# Redesigning a minibinder against palmitoyl-protein hydrolase

The target is palmitoyl-protein hydrolase: MSWEAFEGGWRLAPADGAARALVVLLHGVGSNAQDLTPLADVWRDALPGVAFTSLDGSEPFDGGFGGRQWFSLRDISESNREARVVAASQVFERRLDAELAHWGLGHDALALVGFSQGSIMSLYHVATQAAGAAAVVAYAGRLVTPVVAKSRTVLTLVHGEDDEVIPASELERAAAAFSDAGFAVTAFALPGVGHTITPQGVMLGRDALVRTLARS

The starting binder is: MFLVFEVEVEGERITIYIPLEDIEEARRERRPPVFRLFFDGTWYRVYIRFDDDLDPENATAVLEPER

Predicted structure:
């Protein structure tokens, strides 16, 4: 039972049997699909019957060297960020649907786990797609649009208070927006933490997935 | 390694993980660790209170709503 490469990234089948749920891992800008695979390696014993797909960002990283990104940060500002995410979402949604089809699952068995840009894509999916997911674990993310969709998605947001890339105020904004829209939201603001996933954050993500994906 | 706490907020149980190095730092600085938790529309301050000096096995997690 090992990670298997495919054109869009890496896949990890469940330890035994057919997949009953899918976790999609979504890396940050400049990295690639292998970046978050250690999360699955740590989590899989607590998630029997769960498959993992780690996706490469849809385009080459602006900085090159084989890195990937979901959308360009070149000349990014508050005035153009939403439009870039909107454009990126079209490809992203097709890739999610393809992975669900590959594993024979629907959105009610899907969890998205994102870091940074990957978290932005995950939150955008829930904010705009009525199909939603079973869960989102959003590390160090940002909500770039009003919440205009409704679903039963359970959201767990984790953010460092000292994050100098995406300010912790974005956690507060996202938590309020989804909560006001009627979603189940739990958020953790971690003092002394910058733009990263800490061991504490890994455990919080595990617990969120166990709670939401453990149902038979 | 963590100290692990369960807290109850609005009838739900939430597990909290505090790294041992953060506990040791807070004891040296004589300040309890603090982080913030959002649940059901409300932000809470979460901190660790020690019953006695320096015994982590007797530590408790305390939640207080933010005003």
């Amino acid at each position: 039972m090992s990670w298997e490469a495919f054109e869009g990234g890496w896949r990890l089948a469940p330890a035994d049997g057919a997949a009953r749920a899918l976790v999609v891992l979504l890396h940050g800008v400049g990295s690639n699909a292998q970046d978050l695979t250690p999360l699955a390696d740590v989590w899989r014993d607590a998630l029997p019957g769960v498959a993992f797909t780690s996706l490469d960002g849809s385009e080459p990283f602006d900085g090159g060297f084989g890195g990937r990104q979901w959308f360009s940060l070149r000349d990014i500002s508050e005035s153009n960020r939403e439009a870039r995410v909107v454009a990126a979402s079209q490809v992203f949604e097709r890739r999610l649907d393809a992975e669900l089809a590959h594993w024979g699952l629907g959105h009610d068995a899907l969890a998205l786990v994102g870091f940074s840009q990957g978290s932005i894509m995950s939150l955008y999916h829930v904010a705009t797609q009525a199909a939603g997911a079973a869960a989102v674990v959003a590390y160090a993310g940002r909500l770039v649009t009003p919440v205009v969709a409704k679903s039963r998605t359970v959201l767990t947001l984790v953010h460092g208070e000292d994050d100098e890339v995406i300010p912790a105020s974005e956690l507060e904004r996202a938590a309020a927006a989804f909560s006001d829209a009627g979603f189940a939201v739990t958020a953790f603001a971690l003092p002394g933490v910058g733009h990263t996933i800490t061991p504490q954050g890994v455990m919080l993500g595990r617990d969120a997935l166990v709670r939401t994906l453990a149902r038979s | 390694m963590f100290l692990v706490f369960e807290v109850e907020v609005e009838g739900e149980r939430i597990t909290i993980y505090i790294p041992l190095e953060d506990i040791e730092e807070a004891r040296r600085e004589r300040r309890p660790p603090v982080f913030r938790l959002f649940f059901d529309g409300t932000w809470y301050r979460v901190y660790i209170r020690f019953d006695d000096d320096l015994d982590p096995e007797n530590a408790t997690a305390v939640l207080e709503p933010e005003r």

All structures and binding effects here come from computation, not measurement.

## Trial 1: R36->I, L37->F, G41->N

Should these changes be adopted, the target is predicted to be held far more weakly. In the starting binder's third strand, R36 forms a salt bridge with target E172 and a backbone hydrogen bond with target A189, while L37 rests on target F188. Binder G41 sits in a loop. Isoleucine cannot form that bridge, but the variant has no reliable placement, so I can't single out a cause.

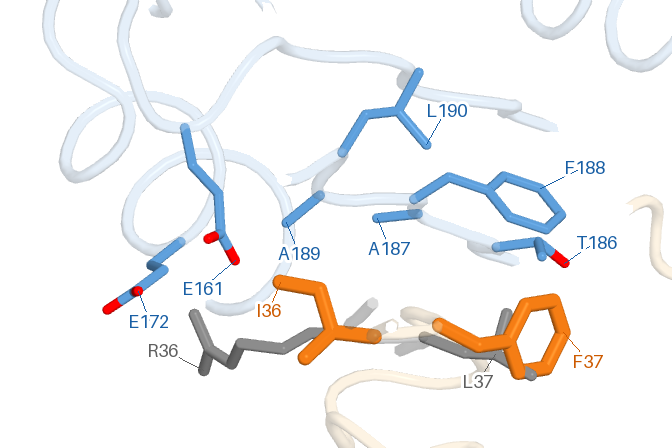
R36->I and L37->F overlaid on the earlier pose near target E172, F188 and A189, with old side chains gray, new ones orange and target residues blue. The close-ups each come from a single predicted structure, whose polar contacts are dashed; a bond that most other predictions lack is treated as absent in the text.

## Trial 2: F2->L, L3->M, R49->E

With these changes, the binder is predicted to grip the target better. In its first strand, L2 keeps phenylalanine's contacts with target P199 and Q200 but gives up M203, and binder Y17 gains packing against Q200. Binder positions 3 and 49 make no lasting target contact before or after. The source of the gain is unclear, and all three changes enter the incumbent, the best design so far.

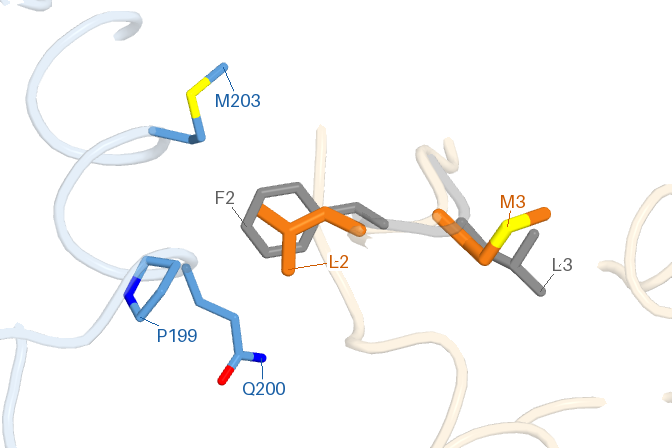
F2->L and L3->M with target P199, Q200 and M203.

## Trial 3: I18->V, R36->E, F38->H

Here's my read on this trio: probably a large loss in predicted affinity. No dependable bound arrangement emerges. Binder F38 normally covers target A175, S179, V185 and A187, a mostly nonpolar patch likely to suit histidine less. Binder E36 would put a negative charge near target E172. Either could hurt, whereas binder I18 only grazes the target.

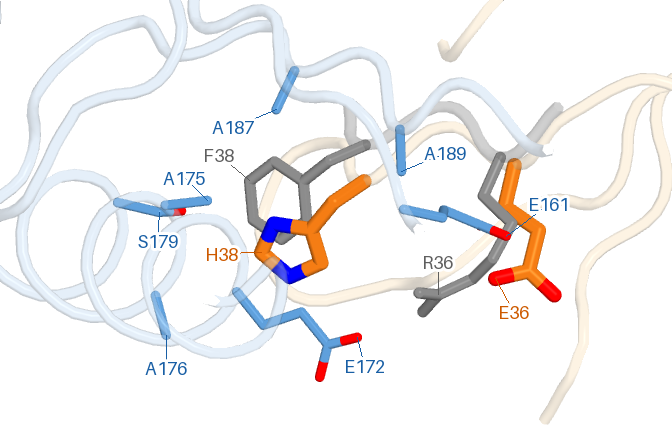
F38->H and R36->E overlaid on the earlier pose near target E172, A175, S179 and A187.

## Trial 4: V34->A

If the binder is edited by V34->A, it is expected to bind about as strongly. Both side chains only brush target P191 from the third strand, so valine's extra bulk appears dispensable. The incumbent keeps V34.

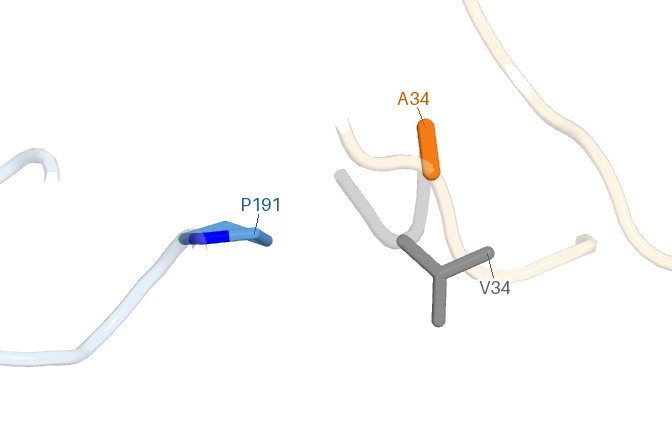
V34->A beside target P191.

## Trial 5: T15->Y, Y17->W, F39->L

Predicted binding under these changes is impaired. In the binder's second strand, W17 keeps the hydrogen bonds to target Q200 and D207 and still lies against M203 and L204, but stops packing against Q200. Binder I14 also leaves target F188, although new contacts appear elsewhere. Binder positions 15 and 39 stay marginal. The larger ring may shift the fit, but it isn't tested alone.

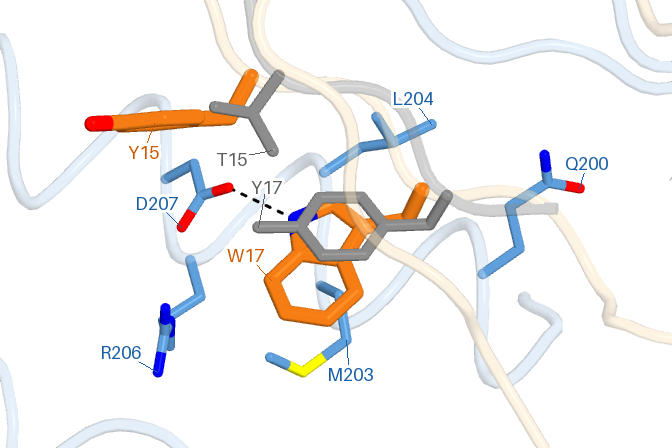
Y17->W and T15->Y with target Q200, M203, L204 and D207.

## Trial 6: L2->V, I18->F, L37->F

These changes, when placed in the incumbent, shift predicted binding sharply for the worse. The shorter binder V2 loses leucine's packing against target P199 and Q200. Binder F18 still only skims Q200, and F37 meets target F188 as leucine did. Lost reach at position 2 and extra bulk at 37 are both plausible causes.

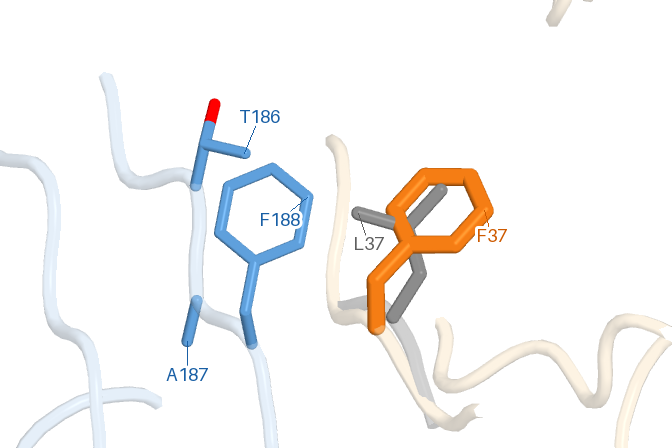
L37->F with target T186, A187 and F188.

## Trial 7: I14->L, Y17->L, R36->N

Should this set be adopted, the modelled hold on the target will be far weaker. Binder L17 loses tyrosine's hydrogen bond to target D207 and its packing against Q200, L204 and D207. Binder N36 keeps the backbone pairing but trades the salt bridge to target E172 for a hydrogen bond to E161. Binder L14 still meets target F188, so I suspect the other two changes.

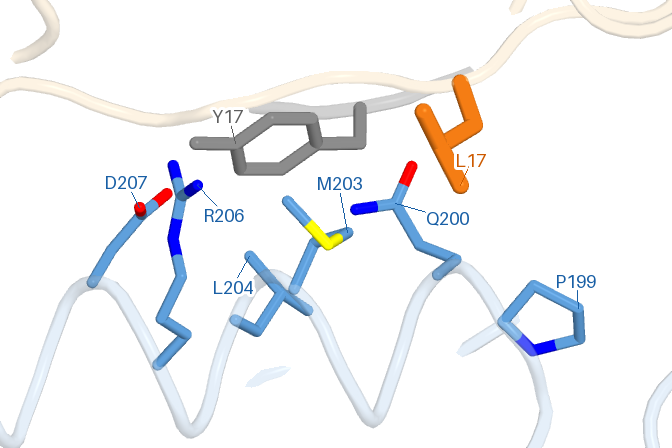
Y17->L with target P199, Q200, M203, L204 and D207.

## Trial 8: F35->L

With F35->L, the binder is expected to grip better. In its third strand, F35 lies against target F188, L190 and P191, which leucine touches only lightly. Binder W43 gains contact with target A187, while Y17 loses its packing against target Q200. Perhaps the smaller residue lets the sheet settle, though the contacts don't clearly explain the gain. L35 joins the incumbent.

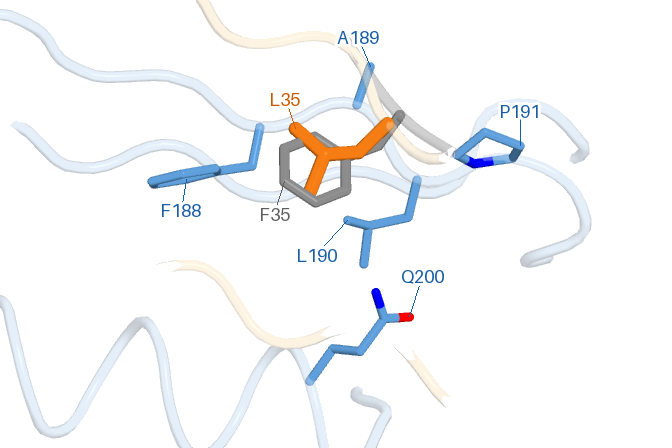
F35->L with target F188, L190 and P191.

## Trial 9: P33->R

My read on P33->R: probably no real difference in predicted affinity. This binder loop position goes from grazing target P191 to forming a salt bridge with E161, while binder W43 loses target A189. Ordering and desolvating an arginine may cost what the bridge earns. The incumbent keeps P33.

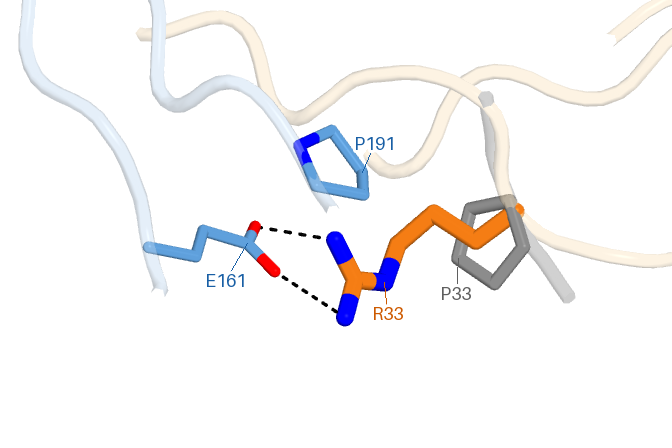
P33->R with target E161 and P191.

## Trial 10: Y17->M

If the binder takes Y17->M, it is predicted to bind less strongly. Methionine preserves the backbone hydrogen bond to target Q200 and the packing along M203, L204 and D207, but loses the hydrogen bond to D207. That bond probably helps, yet the tryptophan variant kept it and also fell behind. Both variants lose binder I14's contact with target F188, suggesting that tyrosine's shape matters too.

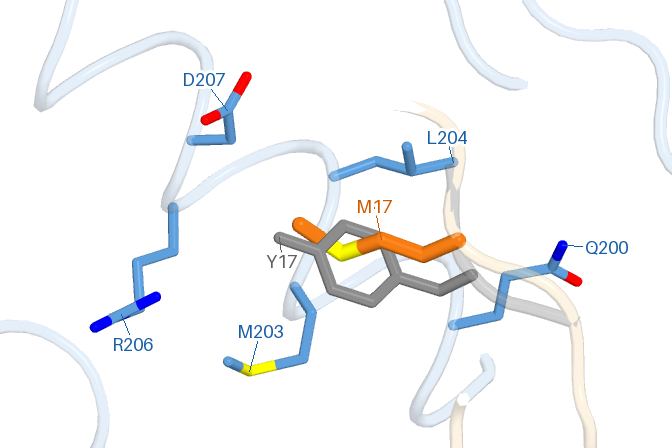
Y17->M with target Q200, M203, L204 and D207.

## Trial 11: I18->V

Computed binding under I18->V is essentially preserved. Either residue only skims target Q200 from the binder's second strand, which suggests trial 3's loss came from its other changes. The incumbent keeps I18.

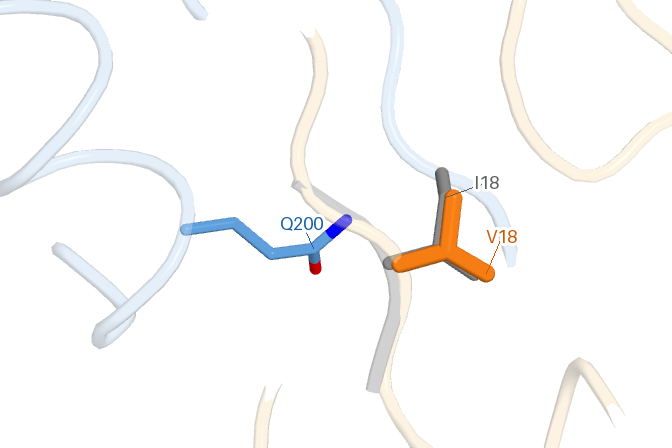
I18->V beside target Q200.

## Trial 12: I14->L, R36->K, G41->L

Placed in the incumbent, these changes shift predicted binding unfavorably. Binder K36 retains the positive charge and backbone pairing, but bridges to target E161 instead of E172. Binder L14 slips off target F188, L41 gains packing against target S179, and W43 loses target A189. The redirected bridge or the loss of a flexible loop glycine could be responsible.

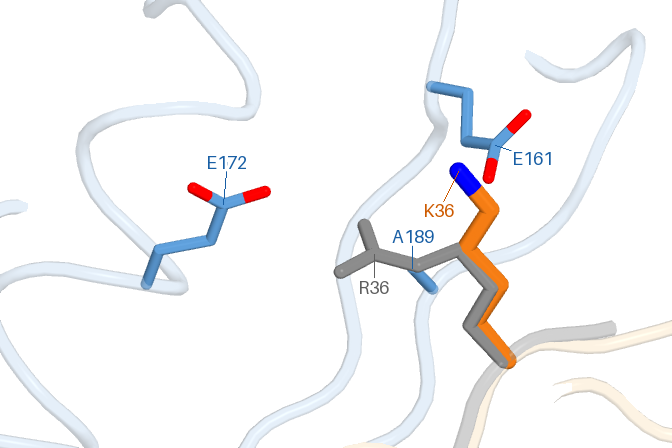
R36->K with target E161, E172 and A189.

## Trial 13: I14->L, P33->R, A59->S

Should these be adopted, the target is expected to be held about equally tightly. Binder L14 again leaves target F188, R33 again pairs with target E161, and loop position 59 has no lasting target contact. Since P33->R was neutral alone, I14->L looks tolerable, pointing to R36->K or G41->L in trial 12. The incumbent stands.

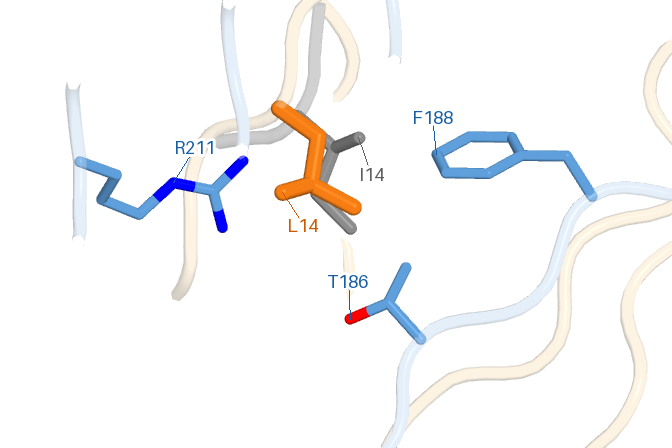
I14->L with target T186, F188 and R211.

## Trial 14: L37->H

With L37->H, the binder's predicted grip is far worse. Histidine still contacts target F188 and adds a hydrogen bond to the backbone of A187, but binder I14 and W43 lose their packing against target F188 and A189, respectively. The new bond probably cannot repay the cost of putting a polar ring in a hydrophobic spot.

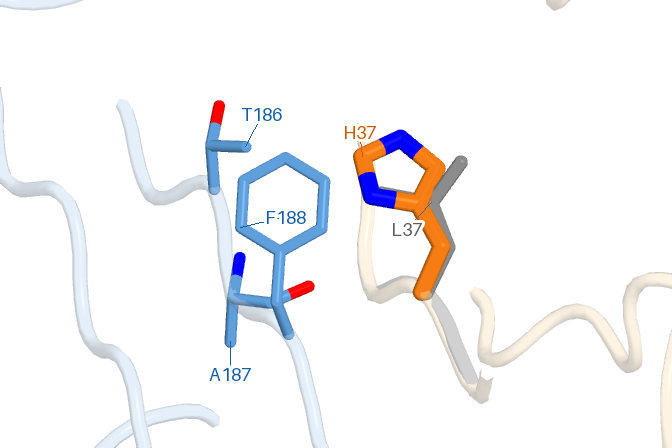
L37->H with target T186, A187 and F188.

## Trial 15: R13->M, V34->E, L37->F

Here's my read on this combination: probably a loss in computed affinity. Binder positions 13 and 34 stay in glancing contact with target R211 and P191. Binder F37 still meets target F188, while W43 loses target A187. Every variant containing L37->F has fared worse, so the ring may fit poorly, though it always comes with other changes.

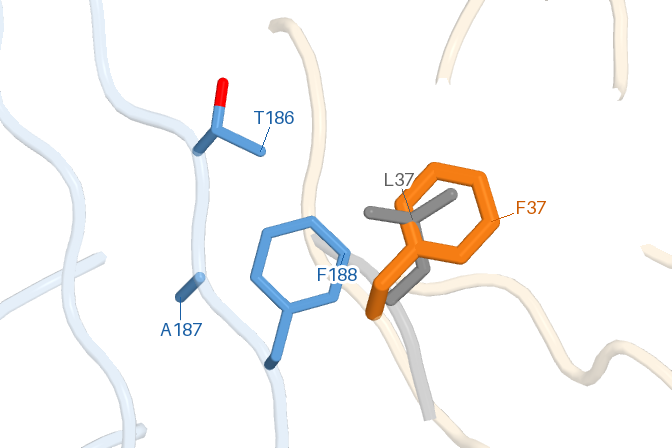
L37->F beside target T186, A187 and F188.

## Trial 16: I14->V

If edited by I14->V, the binder is predicted to bind about as strongly. Valine still reaches target F188 from the second strand, so a smaller branched side chain seems sufficient. The incumbent keeps I14.

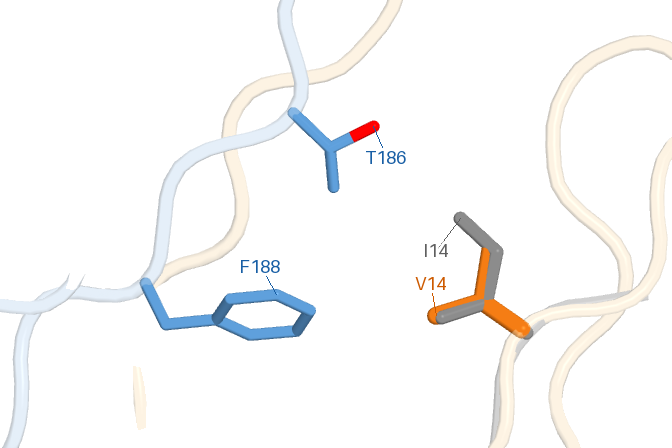
I14->V with target T186 and F188.

## Trial 17: L35->M

Modelled binding under L35->M is roughly preserved. Methionine lies more fully against target F188 and L190 than leucine does, but more contact here brings no evident benefit. L35 stays.

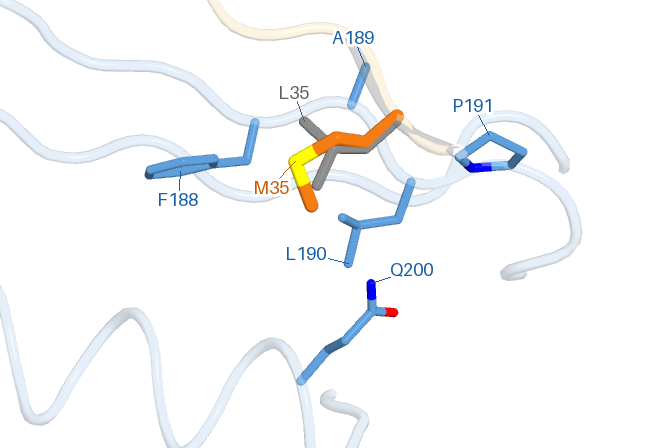
L35->M with target F188, L190 and P191.

## What the predictions favor

The best design is the incumbent from trial 8, which carries F2->L, L3->M, F35->L and R49->E and is predicted to bind far better than the start: MLMVFEVEVEGERITIYIPLEDIEEARRERRPPVLRLFFDGTWYRVYIEFDDDLDPENATAVLEPER

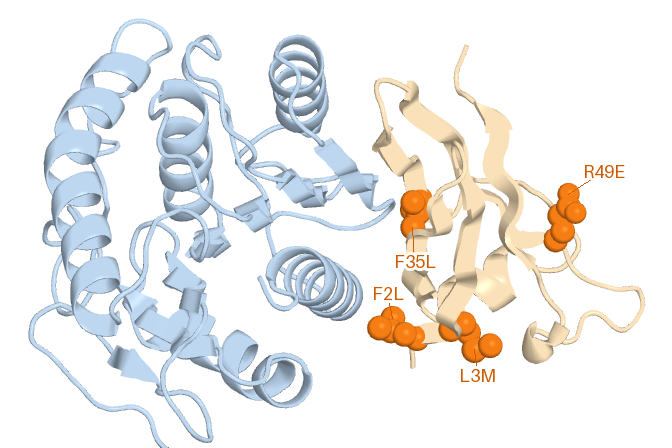
The final complex, with the target pale blue, the binder pale orange and side chains that differ from the start as orange spheres.

The predictions favor a binder whose third strand pairs with target A187 and A189 through the backbones of positions 38 and 36. Along that strand, they prefer arginine at 36 to reach target E172, leucine at 37 against target F188, and phenylalanine at 38 over target A175, S179, V185 and A187. Binder W43, never varied, extends this patch onto target L171 and E172.

Against the target helix running through Q200 and D207, they favor tyrosine at binder position 17, which combines packing with hydrogen bonding, supported by binder L2 and P19 near Q200. Aliphatic residues suit binder positions 14 and 35, and positions 18, 33 and 34 show some latitude.

The clearest things to avoid are histidine at binder position 37 and methionine at 17, each tested alone. Replacing binder R36 or F38, or putting phenylalanine at 37, also looks unfavorable, though only from combined changes. An added salt bridge to target E161 brings no predicted gain.